Fitting a minibinder to an Fe-S-binding protein

A valine on a short helix sits in the middle of this site, with a proline and a phenylalanine nearby and lysine-bearing loops to the side. The target is an [Fe-S]-binding protein from Verrucomicrobiota, possibly a single domain of it, and the binder is a helical miniprotein of 65 residues. All the structures and binding effects here come from calculation, with no experiment behind them.

The target sequence: MTTPTTHSGSTGPKVGSEKLVKLSEAAASHLMGLLQKKEYPMGALKVSVVGGGCSGLQYQMELVPGAGPKDIVVESRGVRISVDPKSAVFISGSEVDFSTDLLKGGFRVTNPNARATCSCGDSFST

The starting binder: PEEDEEEFVAEVAETLEQAPIEIVRRFFYAFLEPNPELLERVKRKSPKLREKYPEVLAEVEARAG

In silico complex, binder last:
Amino acid sequence: MTTPTTHSGSTGPKVGSEKLVKLSEAAASHLMGLLQKKEYPMGALKVSVVGGGCSGLQYQMELVPGAGPKDIVVESRGVRISVDPKSAVFISGSEVDFSTDLLKGGFRVTNPNARATCSCGDSFST
Amino acid sequence: PEEDEEEFVAEVAETLEQAPIEIVRRFFYAFLEPNPELLERVKRKSPKLREKYPEVLAEVEARAG
Repeated sequence: MTTPTTHSGSTGPKVGSEKLVKLSEAAASHLMGLLQKKEYPMGALKVSVVGGGCSGLQYQMELVPGAGPKDIVVESRGVRISVDPKSAVFISGSEVDFSTDLLKGGFRVTNPNARATCSCGDSFST
Repeated sequence: PEEDEEEFVAEVAETLEQAPIEIVRRFFYAFLEPNPELLERVKRKSPKLREKYPEVLAEVEARAG
């Protein structure tokens, strides 16, 4: 019995891996707490790249109650990251970290596609 | 829905056409290589990608096929 199987397209959600974008342990722990406070059981961190900032492009991050229908979803350390398809191209390979530093606390992105990063870490150029 | 899928593919294709080659390569390996159905749809949506980045597409096709 021979079954030459050709896989046709999938109709499920677009699922990425941590190769696309991931969370540090610190970021994941902090986000779990925030999602619980927001009561977002299916929630995610939405990460976007937009034009602007001191280096030409900047990150936007927000907590959303669920990933959008056109987004790519990556689960990293138990937390969902949601990225729109345009932004996913520019952030591929990035890690989101979180710092409790009194002077520079907050979320930070390390992006291998960035040629330069502003000192605040919120913008970059390619 | 299928309409959302087509919009997803169109946005990816358009963005890749304008991105630097190293970003295109990284995204292909990070996301499109593991999803061959999406890879094929993106390639069909943007024939210009083969013109701009023939080496990247050949590498990915060889690994995906």

That valine is the target's V89. The binder's first helix lies along the target's P85, K86, V89 and F90, and its acidic E5 and E7 form salt bridges with target K14 and K70. The second helix meets V89 too, and reaches the target's L20 and N113. Each trial applies a few changes to the baseline, the best design so far.

Trial 1, F27I+E37A, is predicted to be severely damaging. In the baseline, binder F27 rests against the target's L20, A88, V89 and S92, while E37 has no lasting contact. The variant cannot be placed on the target with confidence. A short, branched isoleucine probably fails to fill the space of the flat ring, though losing E37 could also matter.

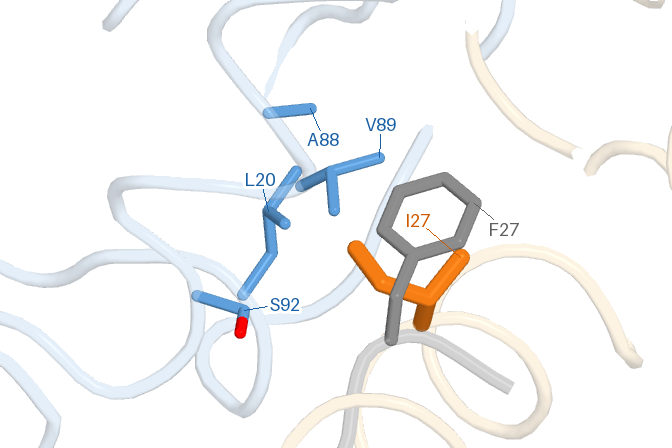
F27I beside target L20, A88, V89 and S92, with the old side chain in gray, the new one in orange and target residues in blue. Only one of the repeated predictions is pictured each time, with dashes for its possible hydrogen bonds; some don't hold up in repeat predictions, and the text doesn't count them.

In trial 2, P1S+I23T+G65Q is predicted to be advantageous and becomes the baseline. Binder I23 lies against the target's V89, F90, N113 and T126. Threonine gives up F90 and T126, keeps the others and adds a hydrogen bond to N113; nearby, binder F27 loses touch with target S92. With both a methyl and a hydroxyl, threonine suits a border between greasy and polar surface. It is the likeliest source of the gain, since neither chain end holds the target, but it is not tested alone.

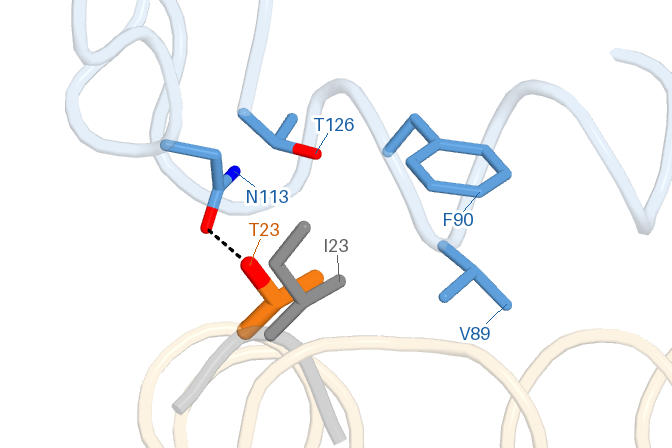
I23T with target V89, F90, N113 and T126.

Trial 3 brings F27L+N35D, which is predicted to be very damaging. No reliable binding pose emerges. Binder N35 only grazes the target's V15, so suspicion falls on F27 and its seat among target L20, A88 and V89. Leucine is hydrophobic too, but lacks the ring's reach and broad face.

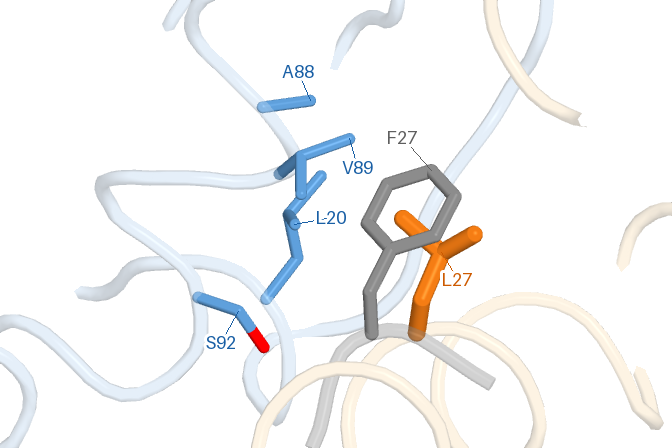
F27L with target L20, A88, V89 and S92.

E5W+L16M, in trial 4, is predicted to be damaging. Tryptophan leans on the target's K14 where E5 made a salt bridge, and methionine keeps L16's contact with target V89. Binder A19 and T23 pick up target F90, but D4 lets go of target K70 and L38 of K14. The bulky indole may disturb the packing around these lysines, or the flexible methionine may fit less well.

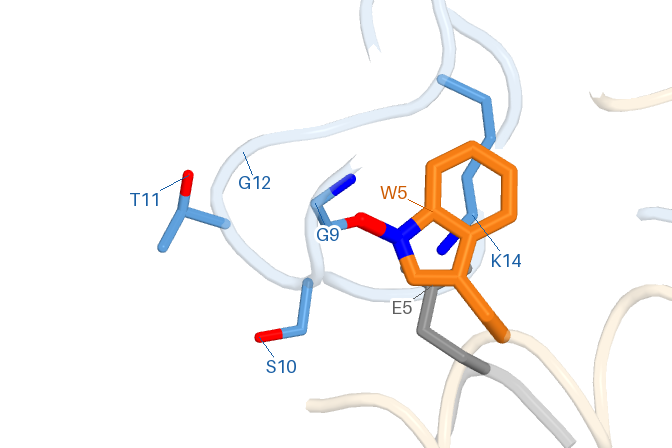
E5W near target K14 and the stretch from G9 to G12.

Trial 5, F8W+E11W, is predicted to be tolerated, and the baseline stays. Like F8, W8 sits among the target's K14, K70, I72 and P85, and it adds a hydrogen bond to the K70 backbone. W11 keeps E11's contacts with target P85 and K86 while removing a negative charge close to target D84. Both positions seem to have room for a large ring, but the contacts do not explain why these apparent gains bring no net benefit.

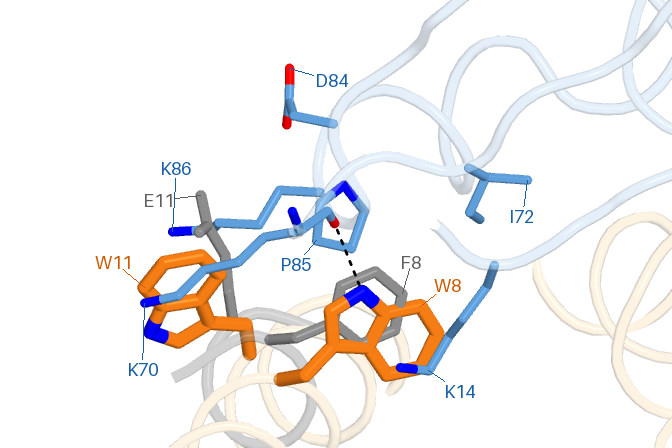
F8W+E11W with target K14, K70, I72, D84, P85 and K86.

For trial 6 the changes are L16M+F27L, and they are predicted to be heavily damaging. Both binder residues normally touch the target's V89, and the variant has no dependable pose. L16M leaves the complex intact in trial 4, whereas F27L also accompanies the collapse in trial 3, which points to the missing ring.

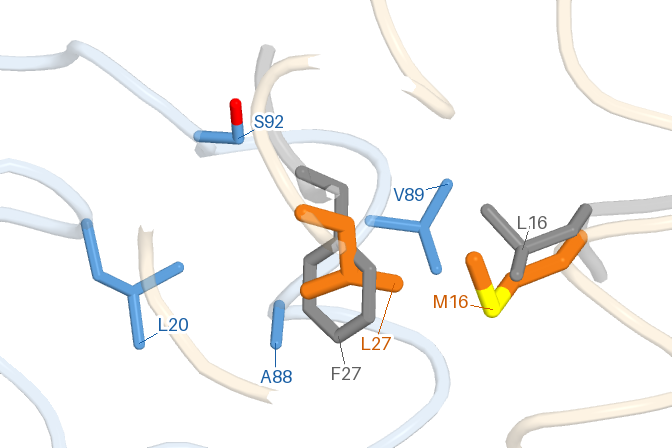
L16M+F27L with target L20, A88, V89 and S92.

Trial 7 combines E11M+F27I+F31H and is predicted to be severely damaging. Besides replacing F27 and the glutamate beside target P85 and K86, it puts a smaller, polar ring where binder F31 meets the target's K14, G16, L20 and I72. The pose becomes uncertain. Since every F27 replacement so far has had this result, the trial says little about methionine or histidine.

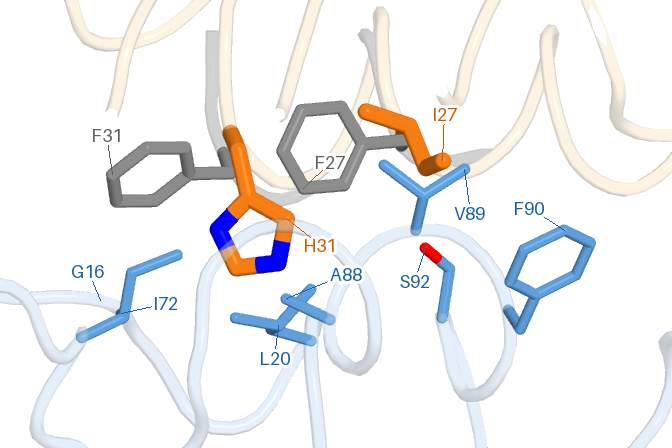
F27I+F31H laid onto the baseline's pose, with target G16, L20, I72, A88, V89, F90 and S92.

In trial 8, F8Y+R26L is predicted to be damaging. Tyrosine keeps F8's contacts with the target's K14, I72 and P85 but loses K70. Binder R26 lies along target S92 and P112 and hydrogen-bonds to N113; leucine retains only P112. New contacts from binder A19 and T23 to target F90 do not compensate. The lost hydrogen bond is a plausible cost, though the tyrosine may share the blame.

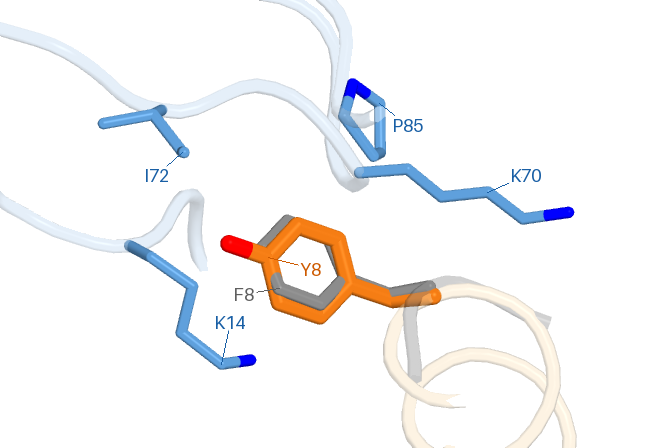
F8Y with target K14, K70, I72 and P85.

Trial 9, F8A+R26L, is predicted to be strongly damaging. Alanine reaches only the target's P85, and L26 merely brushes S92 and N113. Binder E5 settles against target K14, but E11 slips off P85, F31 leaves L20 and T23 loses its hydrogen bond to N113. This variant differs from the previous one only at position 8, so the larger penalty belongs to alanine in place of tyrosine. The ring there appears to steady both helices on the target.

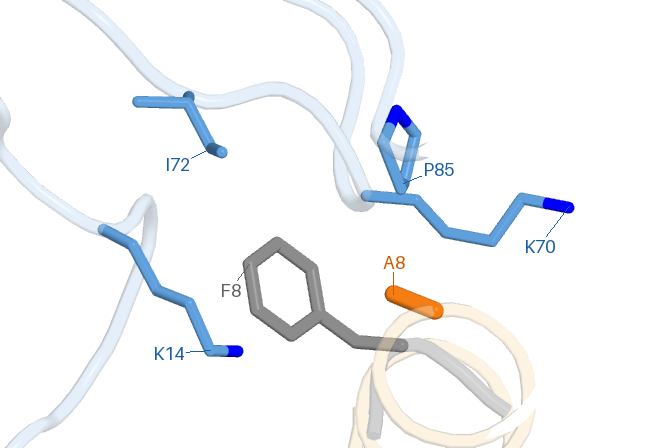
F8A with target K14, K70, I72 and P85.

F8Y+R26W+N35Y makes up trial 10 and is predicted to be very damaging. The model finds no convincing pose, so there are no new contacts to inspect. F8Y is compatible with a pose in trial 8, which shifts suspicion to the other changes. A rigid tryptophan may be unable to follow arginine's path to target N113, or Y35 may crowd target V15.

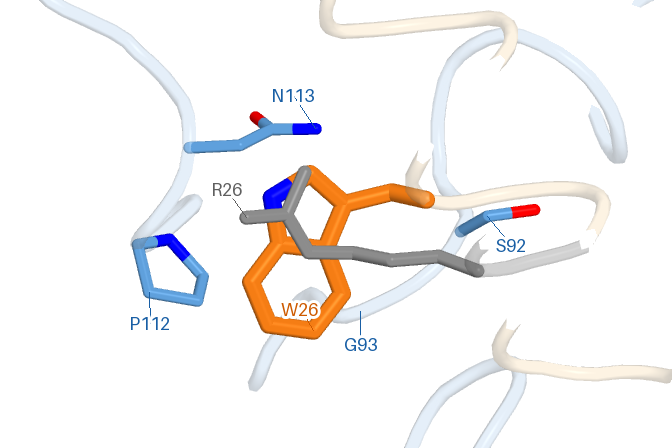
R26W with target S92, G93, P112 and N113.

Trial 11, E7L+A19T, is predicted to be tolerated and is not kept. Leucine gives up E7's salt bridge and packing with the target's K70. Threonine turns A19's glancing touch on target V89 into a proper contact, while binder V12 loses target P85. Either the salt bridge is worth little, as exposed ones often are, or the threonine offsets its loss.

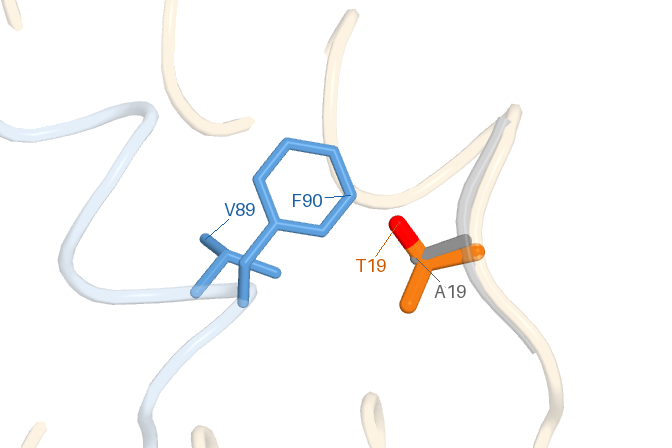
A19T with target V89 and F90.

With E7I+F8N, trial 12 is predicted to be damaging. The small, polar asparagine hardly reaches the target's P85, and I7 leaves K70 to take over F8's contacts with K14, I72 and P85. The first helix pays elsewhere: D4 loses target K70, E5 its salt bridge to K14, and E11 its contact with P85. This patch seems to draw in a hydrophobic side chain, and the substitute may only partly make up for the ring.

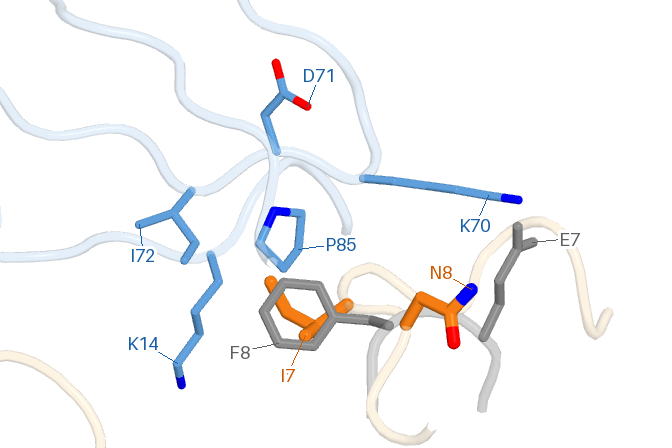
E7I+F8N, with the old binder laid onto the new pose, beside target K14, K70, D71, I72 and P85.

Trial 13 tries D4F+K45R, which is predicted to be advantageous and is carried forward. D4 touches the target's K70, whereas F4 lies against K14 in this model; binder V12 loses target P85. A lysine has a long hydrocarbon stem on which a ring can rest, which may explain the gain. Position 45 stays clear of the target, though an indirect effect of the arginine cannot be excluded.

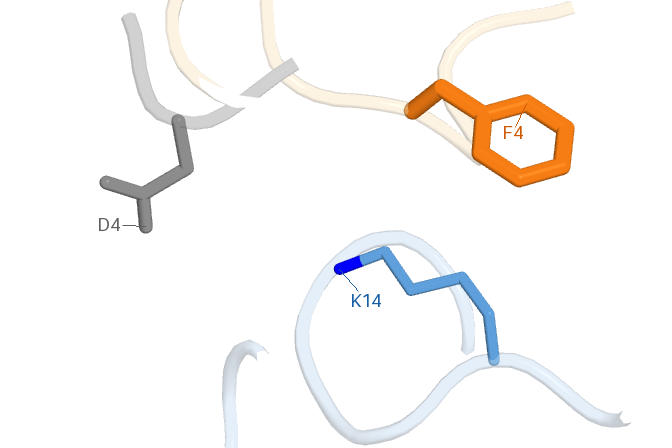
D4F beside target K14, with the old binder laid onto the new pose.

In trial 14, E5V+Y53F is predicted to be advantageous and gives a new baseline. Valine gives up E5's salt bridge and only skims the target's K14, binder V12 regains target P85, and position 53 makes no lasting contact either way. The contacts do not really explain the gain. They do suggest that this salt bridge is dispensable, so its loss is an unlikely sole cause of the setback in trial 4.

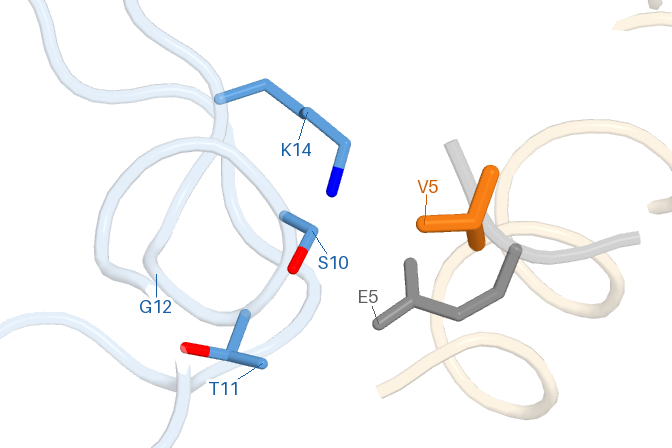
E5V with target S10, T11, G12 and K14.

Trial 15, F31Y+P34D, is predicted to be tolerated, leaving the baseline unchanged. Y31 keeps the target's G16, L20 and I72 but drops K14. Where P34 had no steady partner, D34 forms a salt bridge with target K19, which also gains a salt bridge from binder E33 and a hydrogen bond from the Y29 backbone. Binder R26 adds packing on target N113. The new polar links may do little more than replace interactions with water.

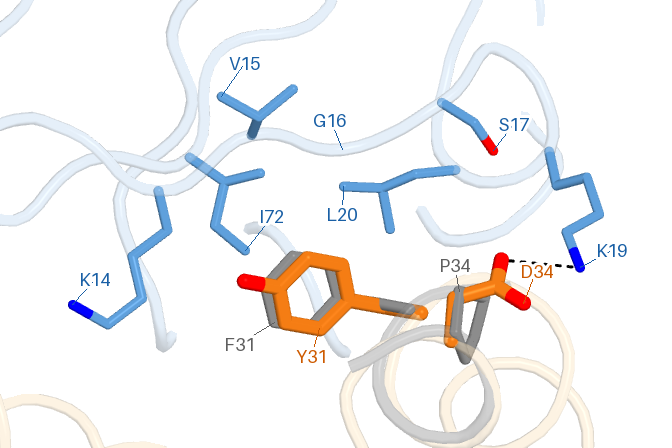
F31Y+P34D with target K14 to S17, K19, L20 and I72.

L57I+A64L, in trial 16, is predicted to be neutral and is set aside. Both positions lie in the binder's fifth helix and have no stable contact with the target before or after, which fits the lack of effect.

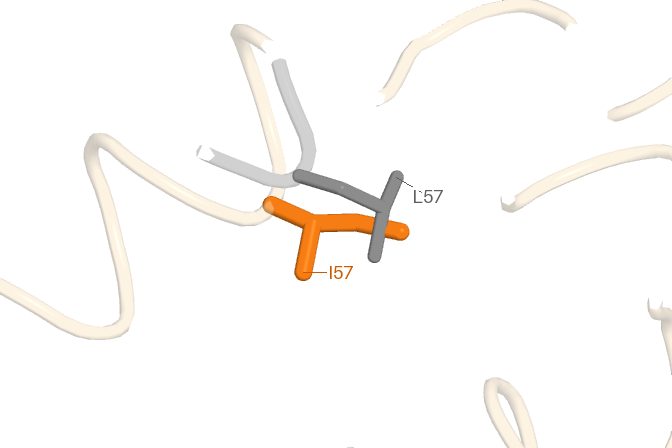
L57I, with no target residue close enough to be drawn.

Trial 17 introduces F8L+A19Q and is predicted to be damaging. Leucine holds the target's I72 and P85 but no longer reaches K14. Q19 lies on target F90, which A19 only grazed, and binder R26 gains packing on N113. Meanwhile binder T15 loses target K86, and T23 loses both V89 and its hydrogen bond to N113. Weaker anchoring at position 8 would fit the earlier trials, but the longer glutamine could also be displacing its neighbours.

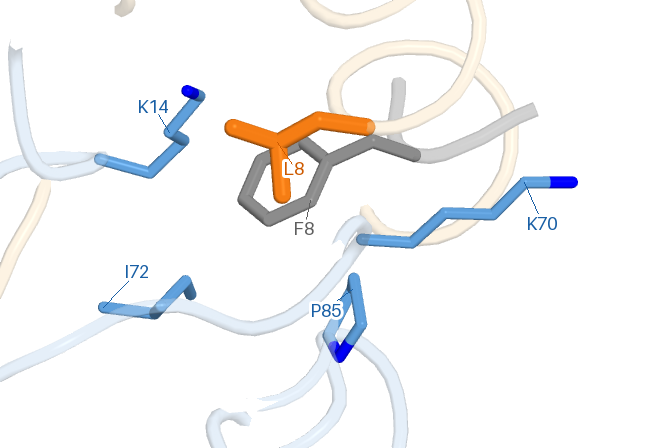
F8L with target K14, K70, I72 and P85.

In trial 18, T15P+T23E+N35D is predicted to be severely damaging, and no trustworthy pose remains. Proline tends to break a helix, and here it replaces the binder threonine touching target K86, V89 and F90. Glutamate puts a longer, charged side chain where T23 fits between target V89 and N113. Either could be enough, and N35D, near target V15, cannot be cleared because its other appearance is also in a collapse.

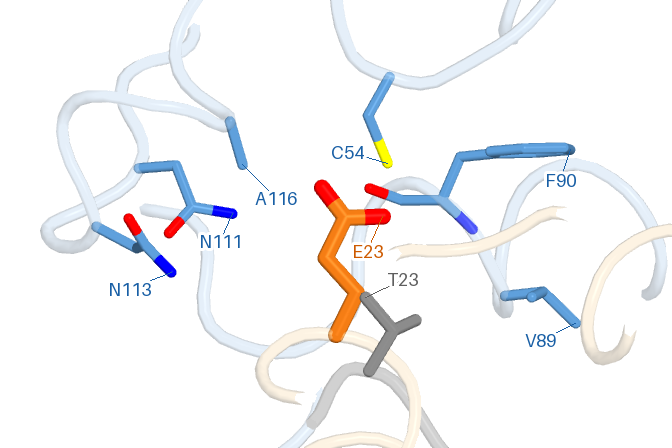
T23E with target C54, V89, F90, N111, N113 and A116.

Trial 19, F31Y+A64L, is predicted to be tolerated and is not adopted. Y31 again keeps the target's G16, L20 and I72 and loses K14, this time hydrogen-bonding to the backbone of target P13, which binder L38 also touches. L64 remains off the interface. Together with trial 15, this suggests that position 31 accepts a hydroxyl on its ring without profiting from it.

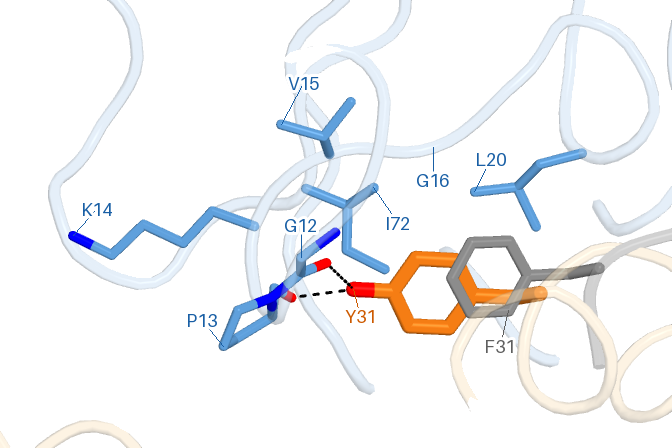
F31Y with target G12 to G16, L20 and I72.

The best design overall is the one from trial 14, carrying P1S+D4F+E5V+I23T+K45R+Y53F+G65Q. It is predicted to be a large improvement on the start, with a confidently modelled interface. In this model F4 rests on the target's P69 and K70 instead of K14, so its exact seat is uncertain.

The final sequence: SEEFVEEFVAEVAETLEQAPIETVRRFFYAFLEPNPELLERVKRRSPKLREKFPEVLAEVEARAQ

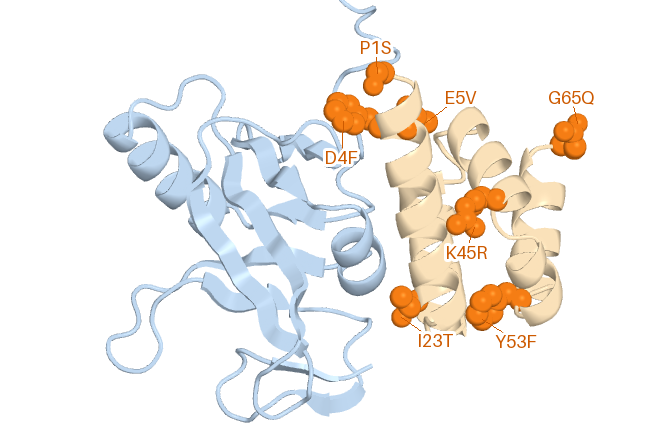
The whole final complex, with the target in pale blue, the binder in pale orange and side chains that differ from the start as orange spheres.

For this target, the predictions favor a binder built around aromatic rings. Phenylalanine at binder position 27 covers target L20, A88 and V89, and every variant with leucine or isoleucine there loses its pose. Position 8 prefers a large ring against target K14, I72 and P85, with phenylalanine or tryptophan the best supported. Position 31 takes phenylalanine or tyrosine against target L20 and I72.

Around that core, the models favor keeping binder T15 and L16 on target V89, with threonine at 23 and arginine at 26 hydrogen-bonding to target N113. Phenylalanine at 4 and valine at 5 belong to improved designs, while extra salt bridges to target K19 bring no predicted gain. Avoid shrinking the rings at 8 and 27, and be wary of replacing R26 with a hydrophobic residue, or of putting proline at 15 or glutamate at 23, bearing in mind that each of these is seen only alongside other changes.